Student: An aspartate sits in a loop beside a patch of hydrophobic strand residues on our target, ubiquitin-related modifier 1.

The target sequence is: MAAPLSVEVEFGGGAELLFDGVKKHQVTLPGQEEPWDIRSLLVWIKKNLLKERPELFIQGDSVRPGILVLVNDADWELLGELDYQLQDQDSILFISTLHGG

The starting antibody Fv is: VH: EVQLVESGGGLVQPGGSLRLSCAASGFTFSIFSMNWVRQAPGKGLEWVGEIEIINGEVTTHYAESVKGRFTISRDDSKNSLYLQMNSLKTEDTAVYYCARGPIVVGNVLYYSTAFDPWGQGTTVTVSS VL: DIVMTQTPLSLSVTPGQPASISCKSSQSLLNSDGDNLLNWVLQKPGQSPQRLIYEASDRDSGVPDRFSGSGSGTDFTLKISRVEAEDVGVYYCMQILDLSTFGQGTKLEIK

The predicted pose of the binder on its target:
Amino acid sequence: MAAPLSVEVEFGGGAELLFDGVKKHQVTLPGQEEPWDIRSLLVWIKKNLLKERPELFIQGDSVRPGILVLVNDADWELLGELDYQLQDQDSILFISTLHGG
Amino acid sequence: EVQLVESGGGLVQPGGSLRLSCAASGFTFSIFSMNWVRQAPGKGLEWVGEIEIINGEVTTHYAESVKGRFTISRDDSKNSLYLQMNSLKTEDTAVYYCARGPIVVGNVLYYSTAFDPWGQGTTVTVSS
Amino acid sequence: DIVMTQTPLSLSVTPGQPASISCKSSQSLLNSDGDNLLNWVLQKPGQSPQRLIYEASDRDSGVPDRFSGSGSGTDFTLKISRVEAEDVGVYYCMQILDLSTFGQGTKLEIK
């Protein structure tokens, strides 16, 4: 059983509107059998933080296209994306491009 | 840890040239806009200019006081920001800081990272 | 250019007392998303600047909660509820809406 983790989750670029306008969230992830990764974090966020309109944040088991994901200011594409295993005190930033250019 | 380290400052005569560097580490440099800011001795902070990549294209902007004389560039493969200073004047004497800017996604900027962090600065002295 | 005007330019405060710094911009700092593009930056003696508050009111991590930012549009305020010795330095407001510009700075001293 993996130990509980404390992470910071931040939403920007308008994504915070799906979370009552709250940008930063201190999150304690409970212990579970599998290690926490971004995929399981997204499930947790959907159940525990997301207020409405899940289609604007989640598509399938991932974020909606046009949402940038940074882990400790690094693009998650460099870290394994959904399979990145969370570390205690990680900072996860989700930035929406609700309006393209 | 996110870090910015400036280098390349020194003493130069009016009319001379100097190139400053800013080495970045601890973040994905290529998706951030970057800034140069300076501070003359005993004075306040003055923005010098910015560089960003919008839809794959480099865009720069400069304060009027340096336009035409200073050129900002970056090399994302080296995580480095540069300031080429030409036709230097005594008024350019300052500590020069690099500062991280907004995250750029396509043509949209996200300002939660704007001017955080700052480097430690490098000193440029323009004197006869 | 957007002109940023700070008042006061110098402030001497007894430890434990509040302090307030005003910042006014020559035009609105609201962007199209409704965010106020104003930062507060502190430069402690002998150090490089450090950001305290972004988007007018969002406190950076590690910044004590005795610091608060407020305001919208053209009028902004930084408040320190109880000044401590470590708070000495020069406080700048700056706009990041268009070709970033800084206020003149407010020097905070103890006593």

Tutor: That aspartate is target Asp73, with numbering sequential along each chain rather than by an antibody scheme. Every structure and outcome here is a prediction, with no measured affinity behind it.

Student: What about heavy-chain isoleucine 103 to leucine with asparagine 107 to threonine, both in CDR-H3?

Tutor: The starting design cannot be placed reliably on the target, so their contacts are unknown. The mutant ranks about the same and is no easier to place. Neither substitution stays.

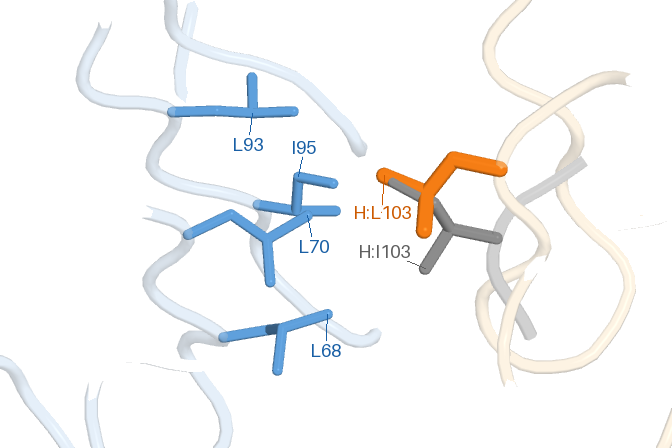
Heavy-chain isoleucine 103 (gray) to leucine (orange), with target Leu68, Leu70, Leu93 and Ile95 in blue. Here and below, any dashes link polar atoms that lie close in one sampled model; the text follows the consensus of the predictions, so the two can differ.

Student: And heavy-chain isoleucine 31 to leucine, in CDR-H1?

Tutor: The old contacts are again unknown. This is a predicted gain and becomes the best design so far. Leu31 rests against target Leu70, so moving the side chain's branch may improve the hydrophobic fit.

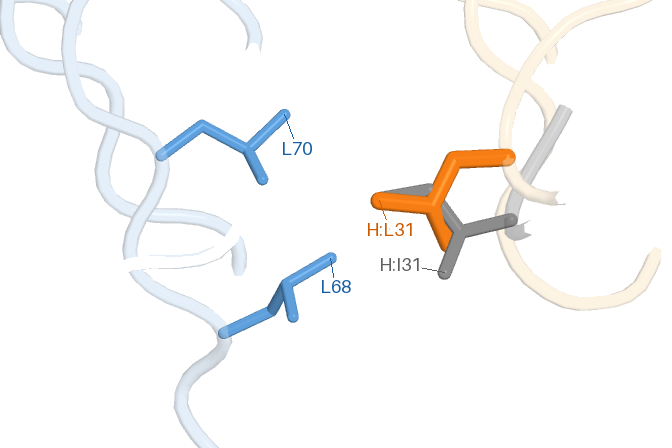
Heavy-chain isoleucine 31 to leucine, with target Leu68 and Leu70.

Student: Heavy-chain isoleucine 53 to serine, in CDR-H2?

Tutor: Ile53 has no lasting contact with the target. Predicted affinity is about unchanged, and serine makes no stable contact either, so isoleucine remains.

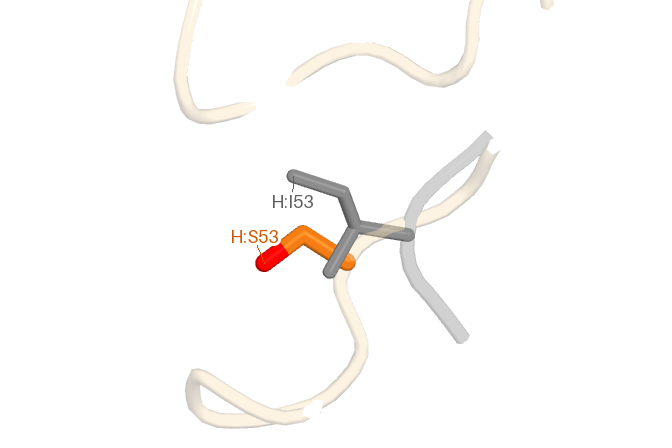
Heavy-chain isoleucine 53 to serine.

Student: Heavy-chain threonine 28 to tyrosine, in CDR-H1?

Tutor: Thr28 shares a backbone hydrogen bond with target Asp73, and lies against target Asp75 while hydrogen-bonding to its backbone. The mutant ranks far lower and is dropped. It has no reliable placement, suggesting that this close approach leaves no room for a ring.

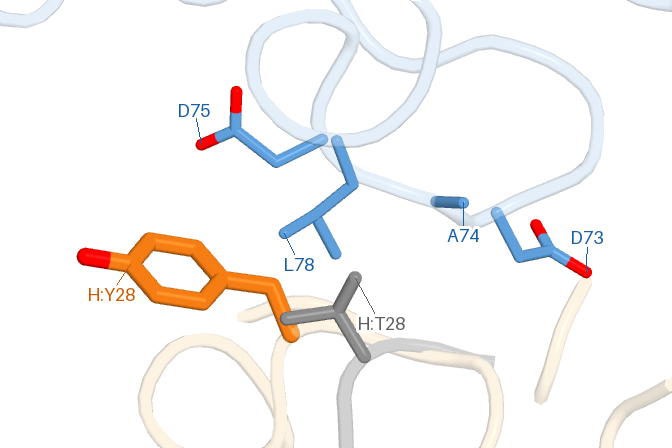
Heavy-chain threonine 28 to tyrosine, with target Asp73, Ala74, Asp75 and Leu78.

Student: How about heavy-chain isoleucine 103 to leucine with threonine 113 to serine?

Tutor: In CDR-H3, Ile103 touches target Leu70 and Thr113 grazes target Asp73. The pair outperforms the best design so far in silico and is kept. Leu103 still meets Leu70, while Ser113 has no stable contact. Heavy-chain Val105 leaves target Thr97, and light-chain Asp35 loses its salt bridge to target Lys23. These contacts don't explain the gain, and neither substitution can take sole credit.

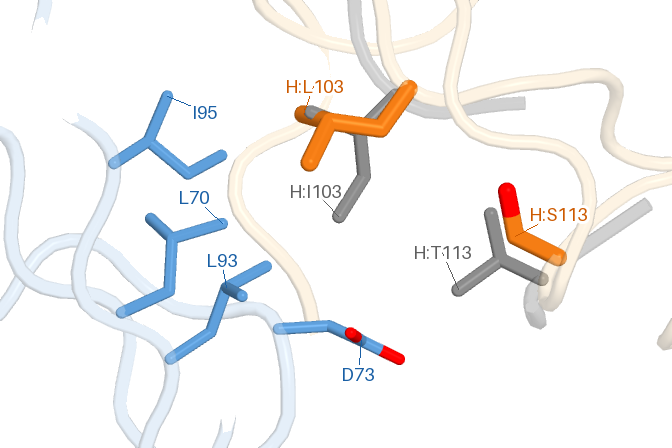
Heavy-chain isoleucine 103 to leucine and threonine 113 to serine, with target Leu70, Asp73, Leu93 and Ile95.

Student: Heavy-chain isoleucine 53 to serine again, with valine 58 to isoleucine?

Tutor: Neither CDR-H2 residue holds on to the target. The ranking hardly moves, and the replacements form no lasting contacts, so both are set aside.

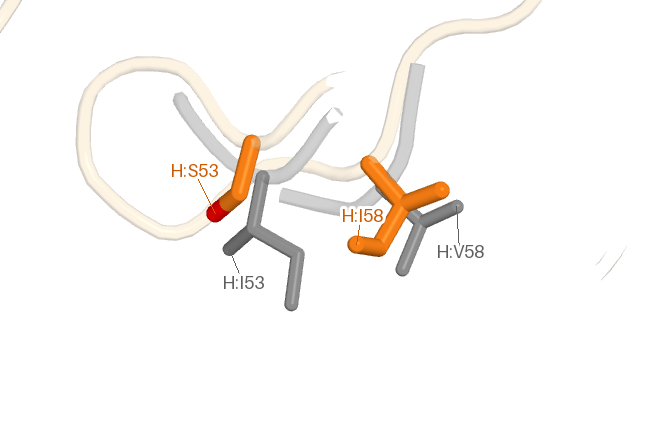
Heavy-chain isoleucine 53 to serine and valine 58 to isoleucine.

Student: What of heavy-chain leucine 31 to isoleucine with leucine 103 to isoleucine?

Tutor: Both leucines touch target Leu70. Reverting them is expected to reduce affinity, so they stay. Ile31 keeps Leu70, while Ile103 shifts to target Ile95. Heavy-chain Val108 and Tyr110 reach target His99 and Gly13 respectively, and the light-chain Asp35 salt bridge returns. Added contacts evidently need not mean a better design.

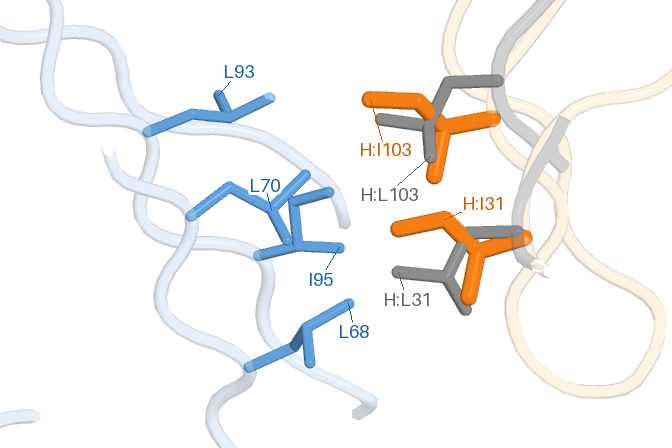
Heavy-chain leucines 31 and 103 to isoleucine, with target Leu68, Leu70, Leu93 and Ile95.

Student: And heavy-chain leucine 103 to isoleucine with serine 112 to glycine?

Tutor: Leu103 lies against target Leu70, and Ser112 has no stable contact. This is a large predicted gain, and both carry forward. Ile103 meets target Ile95, heavy-chain Val105 and Val108 meet target Thr97, and heavy-chain Tyr110 hydrogen-bonds to target Glu10 instead of the Gly13 backbone. Heavy-chain Phe32 eases off target Asp73. Gly112 has no lasting contact but may let CDR-H3 bend differently, though its effect isn't isolated.

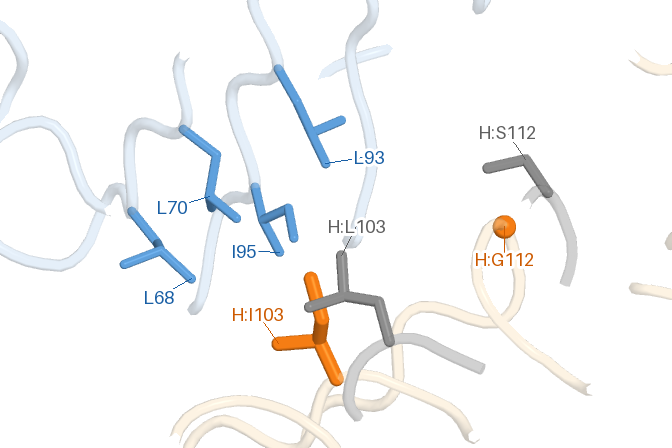
Heavy-chain leucine 103 to isoleucine and serine 112 to glycine, with target Leu68, Leu70, Leu93 and Ile95.

Student: Heavy-chain leucine 31 to histidine with tyrosine 110 to histidine?

Tutor: Leu31 now touches target Asp75, while Tyr110 bonds to target Glu10 and lies against it, Leu93 and Ile95. The mutant ranks about level and isn't kept. His31 hydrogen-bonds to Asp75 and touches target Leu68, and heavy-chain Phe32 regains target Asp73. His110 retains the hydrogen bond and the hydrophobic neighbours, so one polar ring may stand in for another.

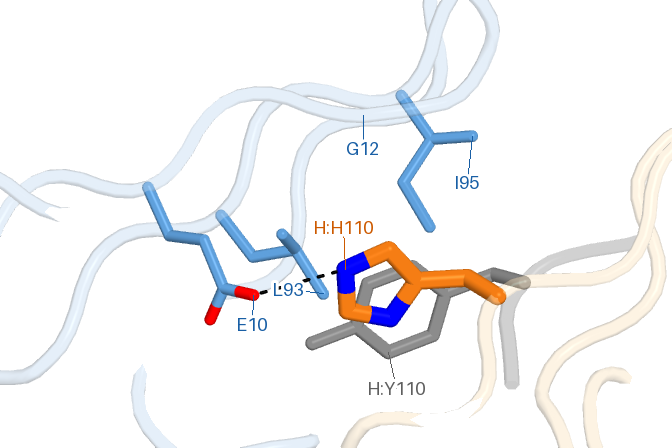
Heavy-chain tyrosine 110 to histidine, with target Glu10, Gly12, Leu93 and Ile95.

Student: Heavy-chain glutamate 52 to leucine, in CDR-H2?

Tutor: Glu52 has no regular partner on the target. Predicted affinity holds steady, so glutamate stays. Leucine finds no partner either, and heavy-chain Val108 slips off target Thr97.

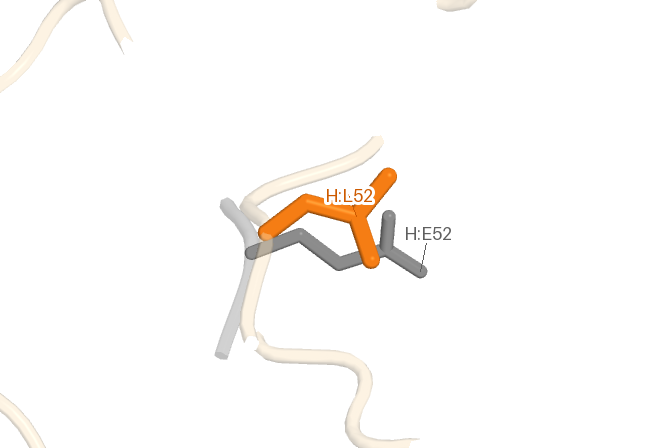
Heavy-chain glutamate 52 to leucine.

Student: What about heavy-chain phenylalanine 32 to isoleucine with isoleucine 103 to methionine?

Tutor: Phe32, in CDR-H1, brushes target Leu70 and Asp73, and Ile103 sits against target Ile95. The mutant underperforms badly in silico and is discarded. No dependable placement remains. Either substitution, or both, could upset the fit on the hydrophobic patch.

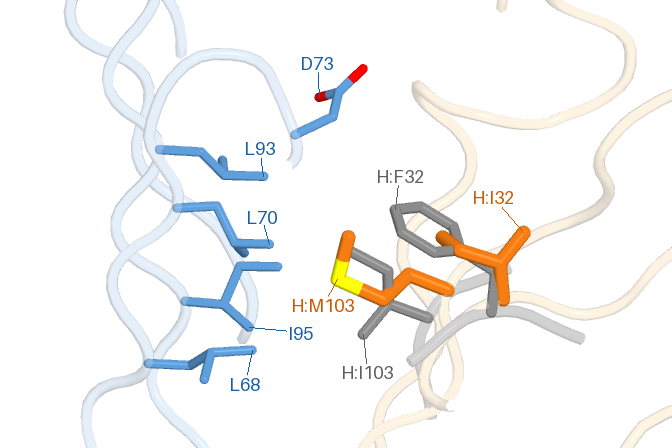
Heavy-chain phenylalanine 32 to isoleucine and isoleucine 103 to methionine, with target residues including Leu70, Asp73 and Ile95.

Student: Heavy-chain valine 108 to histidine, in CDR-H3?

Tutor: Val108 touches target Thr97. The ranking is much the same, and valine stays. Histidine keeps Thr97 and adds target Gly13, suggesting spare room here.

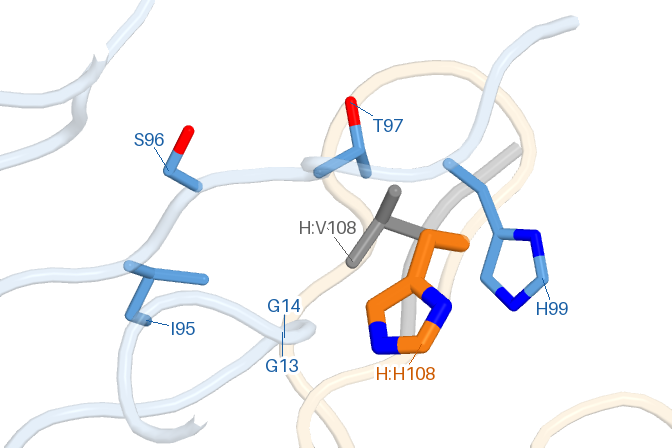
Heavy-chain valine 108 to histidine, with target residues including Gly13, Thr97 and His99.

Student: And heavy-chain leucine 109 to tyrosine?

Tutor: Leu109 makes no lasting contact with the target. Predicted affinity is higher, making this the best design so far. Tyr109 makes none either, so contacts don't explain it. An effect on loop shape is only a guess.

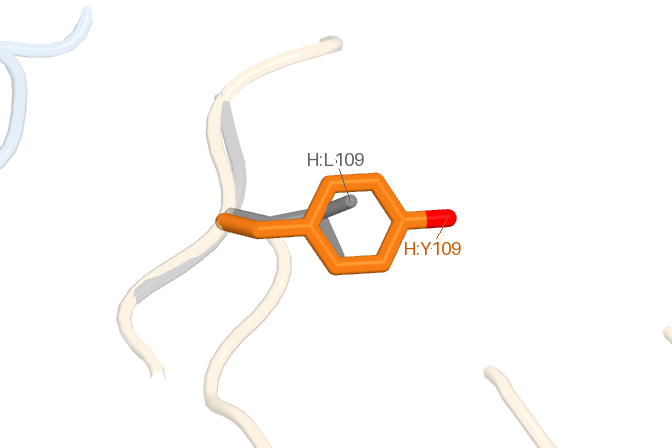
Heavy-chain leucine 109 to tyrosine.

Student: Light-chain aspartate 58 to tyrosine, in CDR-L2?

Tutor: Asp58 only skims target Lys23. The result is neutral in silico, so aspartate remains. Tyrosine lies along target Lys23 and Lys24, and heavy-chain Val2 and Val108 pick up target Asp73 and Gly13 respectively, to no evident benefit.

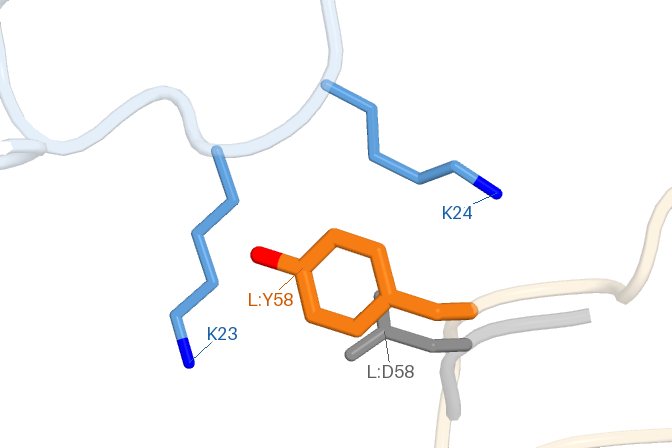
Light-chain aspartate 58 to tyrosine, with target Lys23 and Lys24.

Student: Heavy-chain phenylalanine 32 to leucine?

Tutor: Phe32 lightly touches target Leu70 and Asp73. The predicted loss is large, so phenylalanine stays. Leu32 has no stable contact, although heavy-chain Val2 and Val108 again reach target Asp73 and Gly13. Such faint lost contacts hardly explain this, but the ring may brace the binding loops.

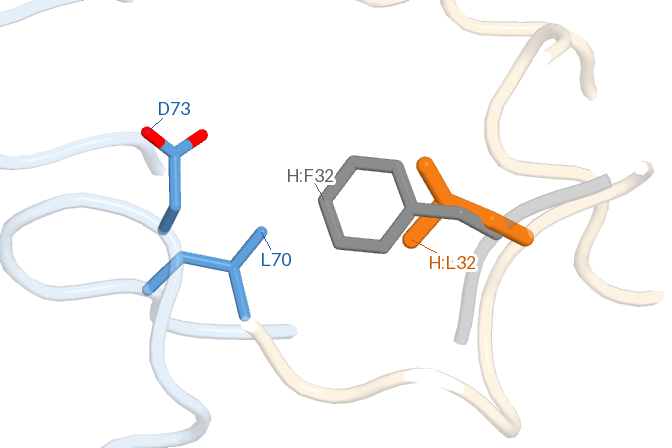
Heavy-chain phenylalanine 32 to leucine, with target Leu70 and Asp73.

Student: Heavy-chain arginine 100 to histidine, in CDR-H3?

Tutor: Arg100 forms a salt bridge with target Asp73. The substitution is expected to reduce affinity sharply and is dropped. His100 scarcely reaches Asp73, though heavy-chain Phe32 settles against it. Being shorter and mostly uncharged, histidine probably cannot replace the ion pair.

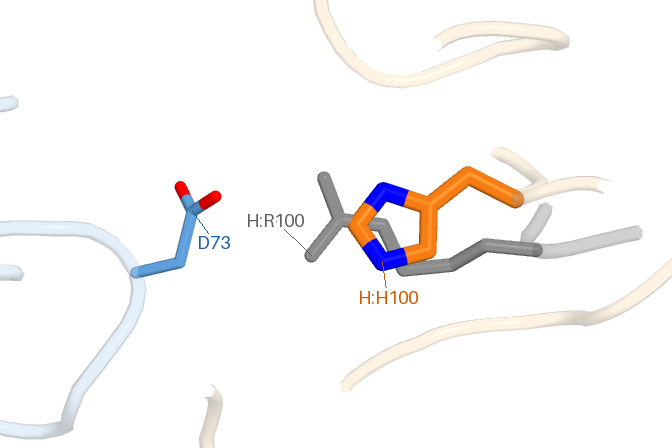
Heavy-chain arginine 100 to histidine, with target Asp73.

Student: Heavy-chain isoleucine 103 to phenylalanine?

Tutor: Ile103 rests on target Ile95. The mutant ranks far lower, so isoleucine stays. The ring spreads over target Leu68, Leu70, Leu93 and Ile95, but heavy-chain Thr28 loses its packing against target Asp75. The extra bulk may push CDR-H1 out of place.

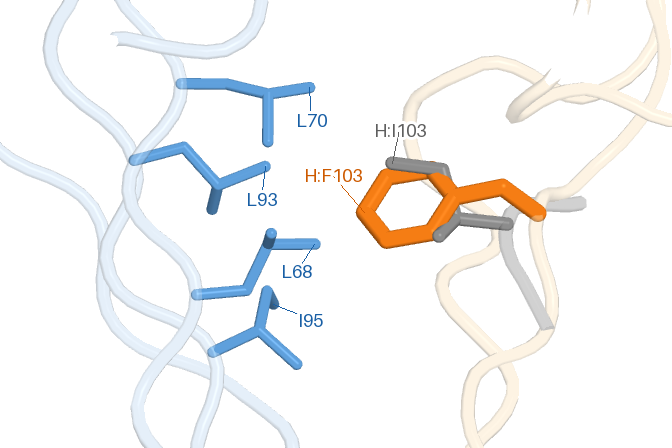
Heavy-chain isoleucine 103 to phenylalanine, with target Leu68, Leu70, Leu93 and Ile95.

Student: Light-chain aspartate 58 to lysine?

Tutor: Asp58 just brushes target Lys23. Predicted affinity is lower, and the mutant isn't kept. Lys58 puts a positive charge near Lys23. Since uncharged tyrosine is tolerated, repulsion is a likelier cause than losing the acid.

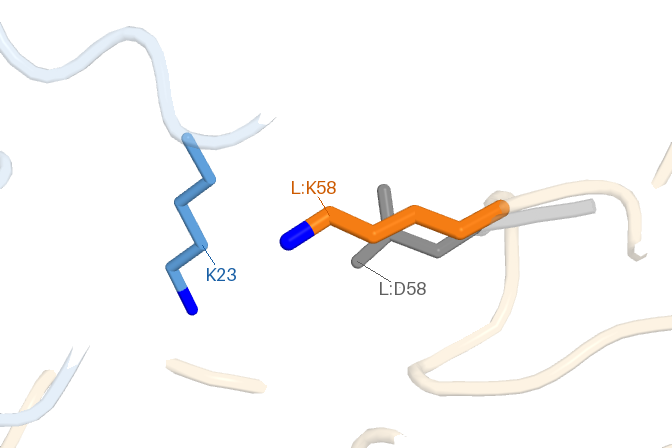
Light-chain aspartate 58 to lysine, with target Lys23.

Student: Which design is best overall?

Tutor: The one with heavy-chain isoleucine 31 to leucine, leucine 109 to tyrosine, serine 112 to glycine and threonine 113 to serine. It ranks far higher than the start and has a confidently predicted interface.

Its sequence is: VH: EVQLVESGGGLVQPGGSLRLSCAASGFTFSLFSMNWVRQAPGKGLEWVGEIEIINGEVTTHYAESVKGRFTISRDDSKNSLYLQMNSLKTEDTAVYYCARGPIVVGNVYYYGSAFDPWGQGTTVTVSS VL: DIVMTQTPLSLSVTPGQPASISCKSSQSLLNSDGDNLLNWVLQKPGQSPQRLIYEASDRDSGVPDRFSGSGSGTDFTLKISRVEAEDVGVYYCMQILDLSTFGQGTKLEIK

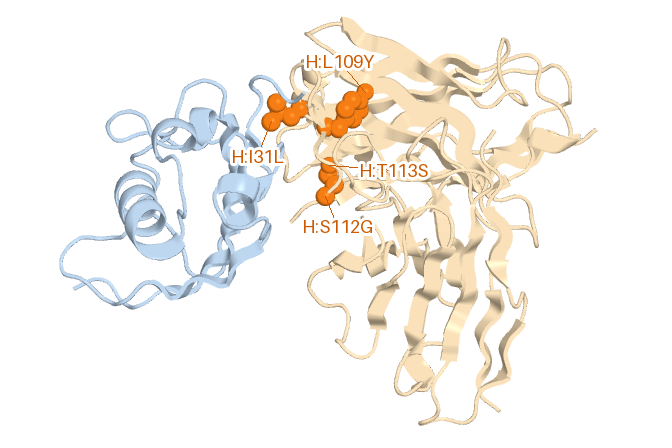
The final complex, with the target pale blue, the binder pale orange and side chains that differ from the start as orange spheres.

Student: So what does this target want from a binder?

Tutor: At the target's Asp73 and Asp75 loop, the predictions favor heavy-chain Arg100 for a salt bridge, compact Thr28 for hydrogen bonds and Phe27 for packing. On the strands, they favor a medium-sized aliphatic residue at heavy-chain 103 against target Ile95, and a hydrogen-bonding ring at heavy-chain 110 by target Glu10, Leu93 and Ile95. Heavy-chain Val105 and Val108 cover target Thr97. Acidic light-chain Asp35 and Glu55 pair with target Lys23, while light-chain Tyr54 hydrogen-bonds to target Lys24.

They also favor heavy-chain Leu31, Phe32 and Tyr109 despite little direct contact in the final complex, and possibly Gly112 and Ser113, each introduced only in a pair. They disfavor bulky rings at heavy-chain 28 or 103, losing heavy-chain Arg100 or the Phe32 ring, and a positive charge beside target Lys23.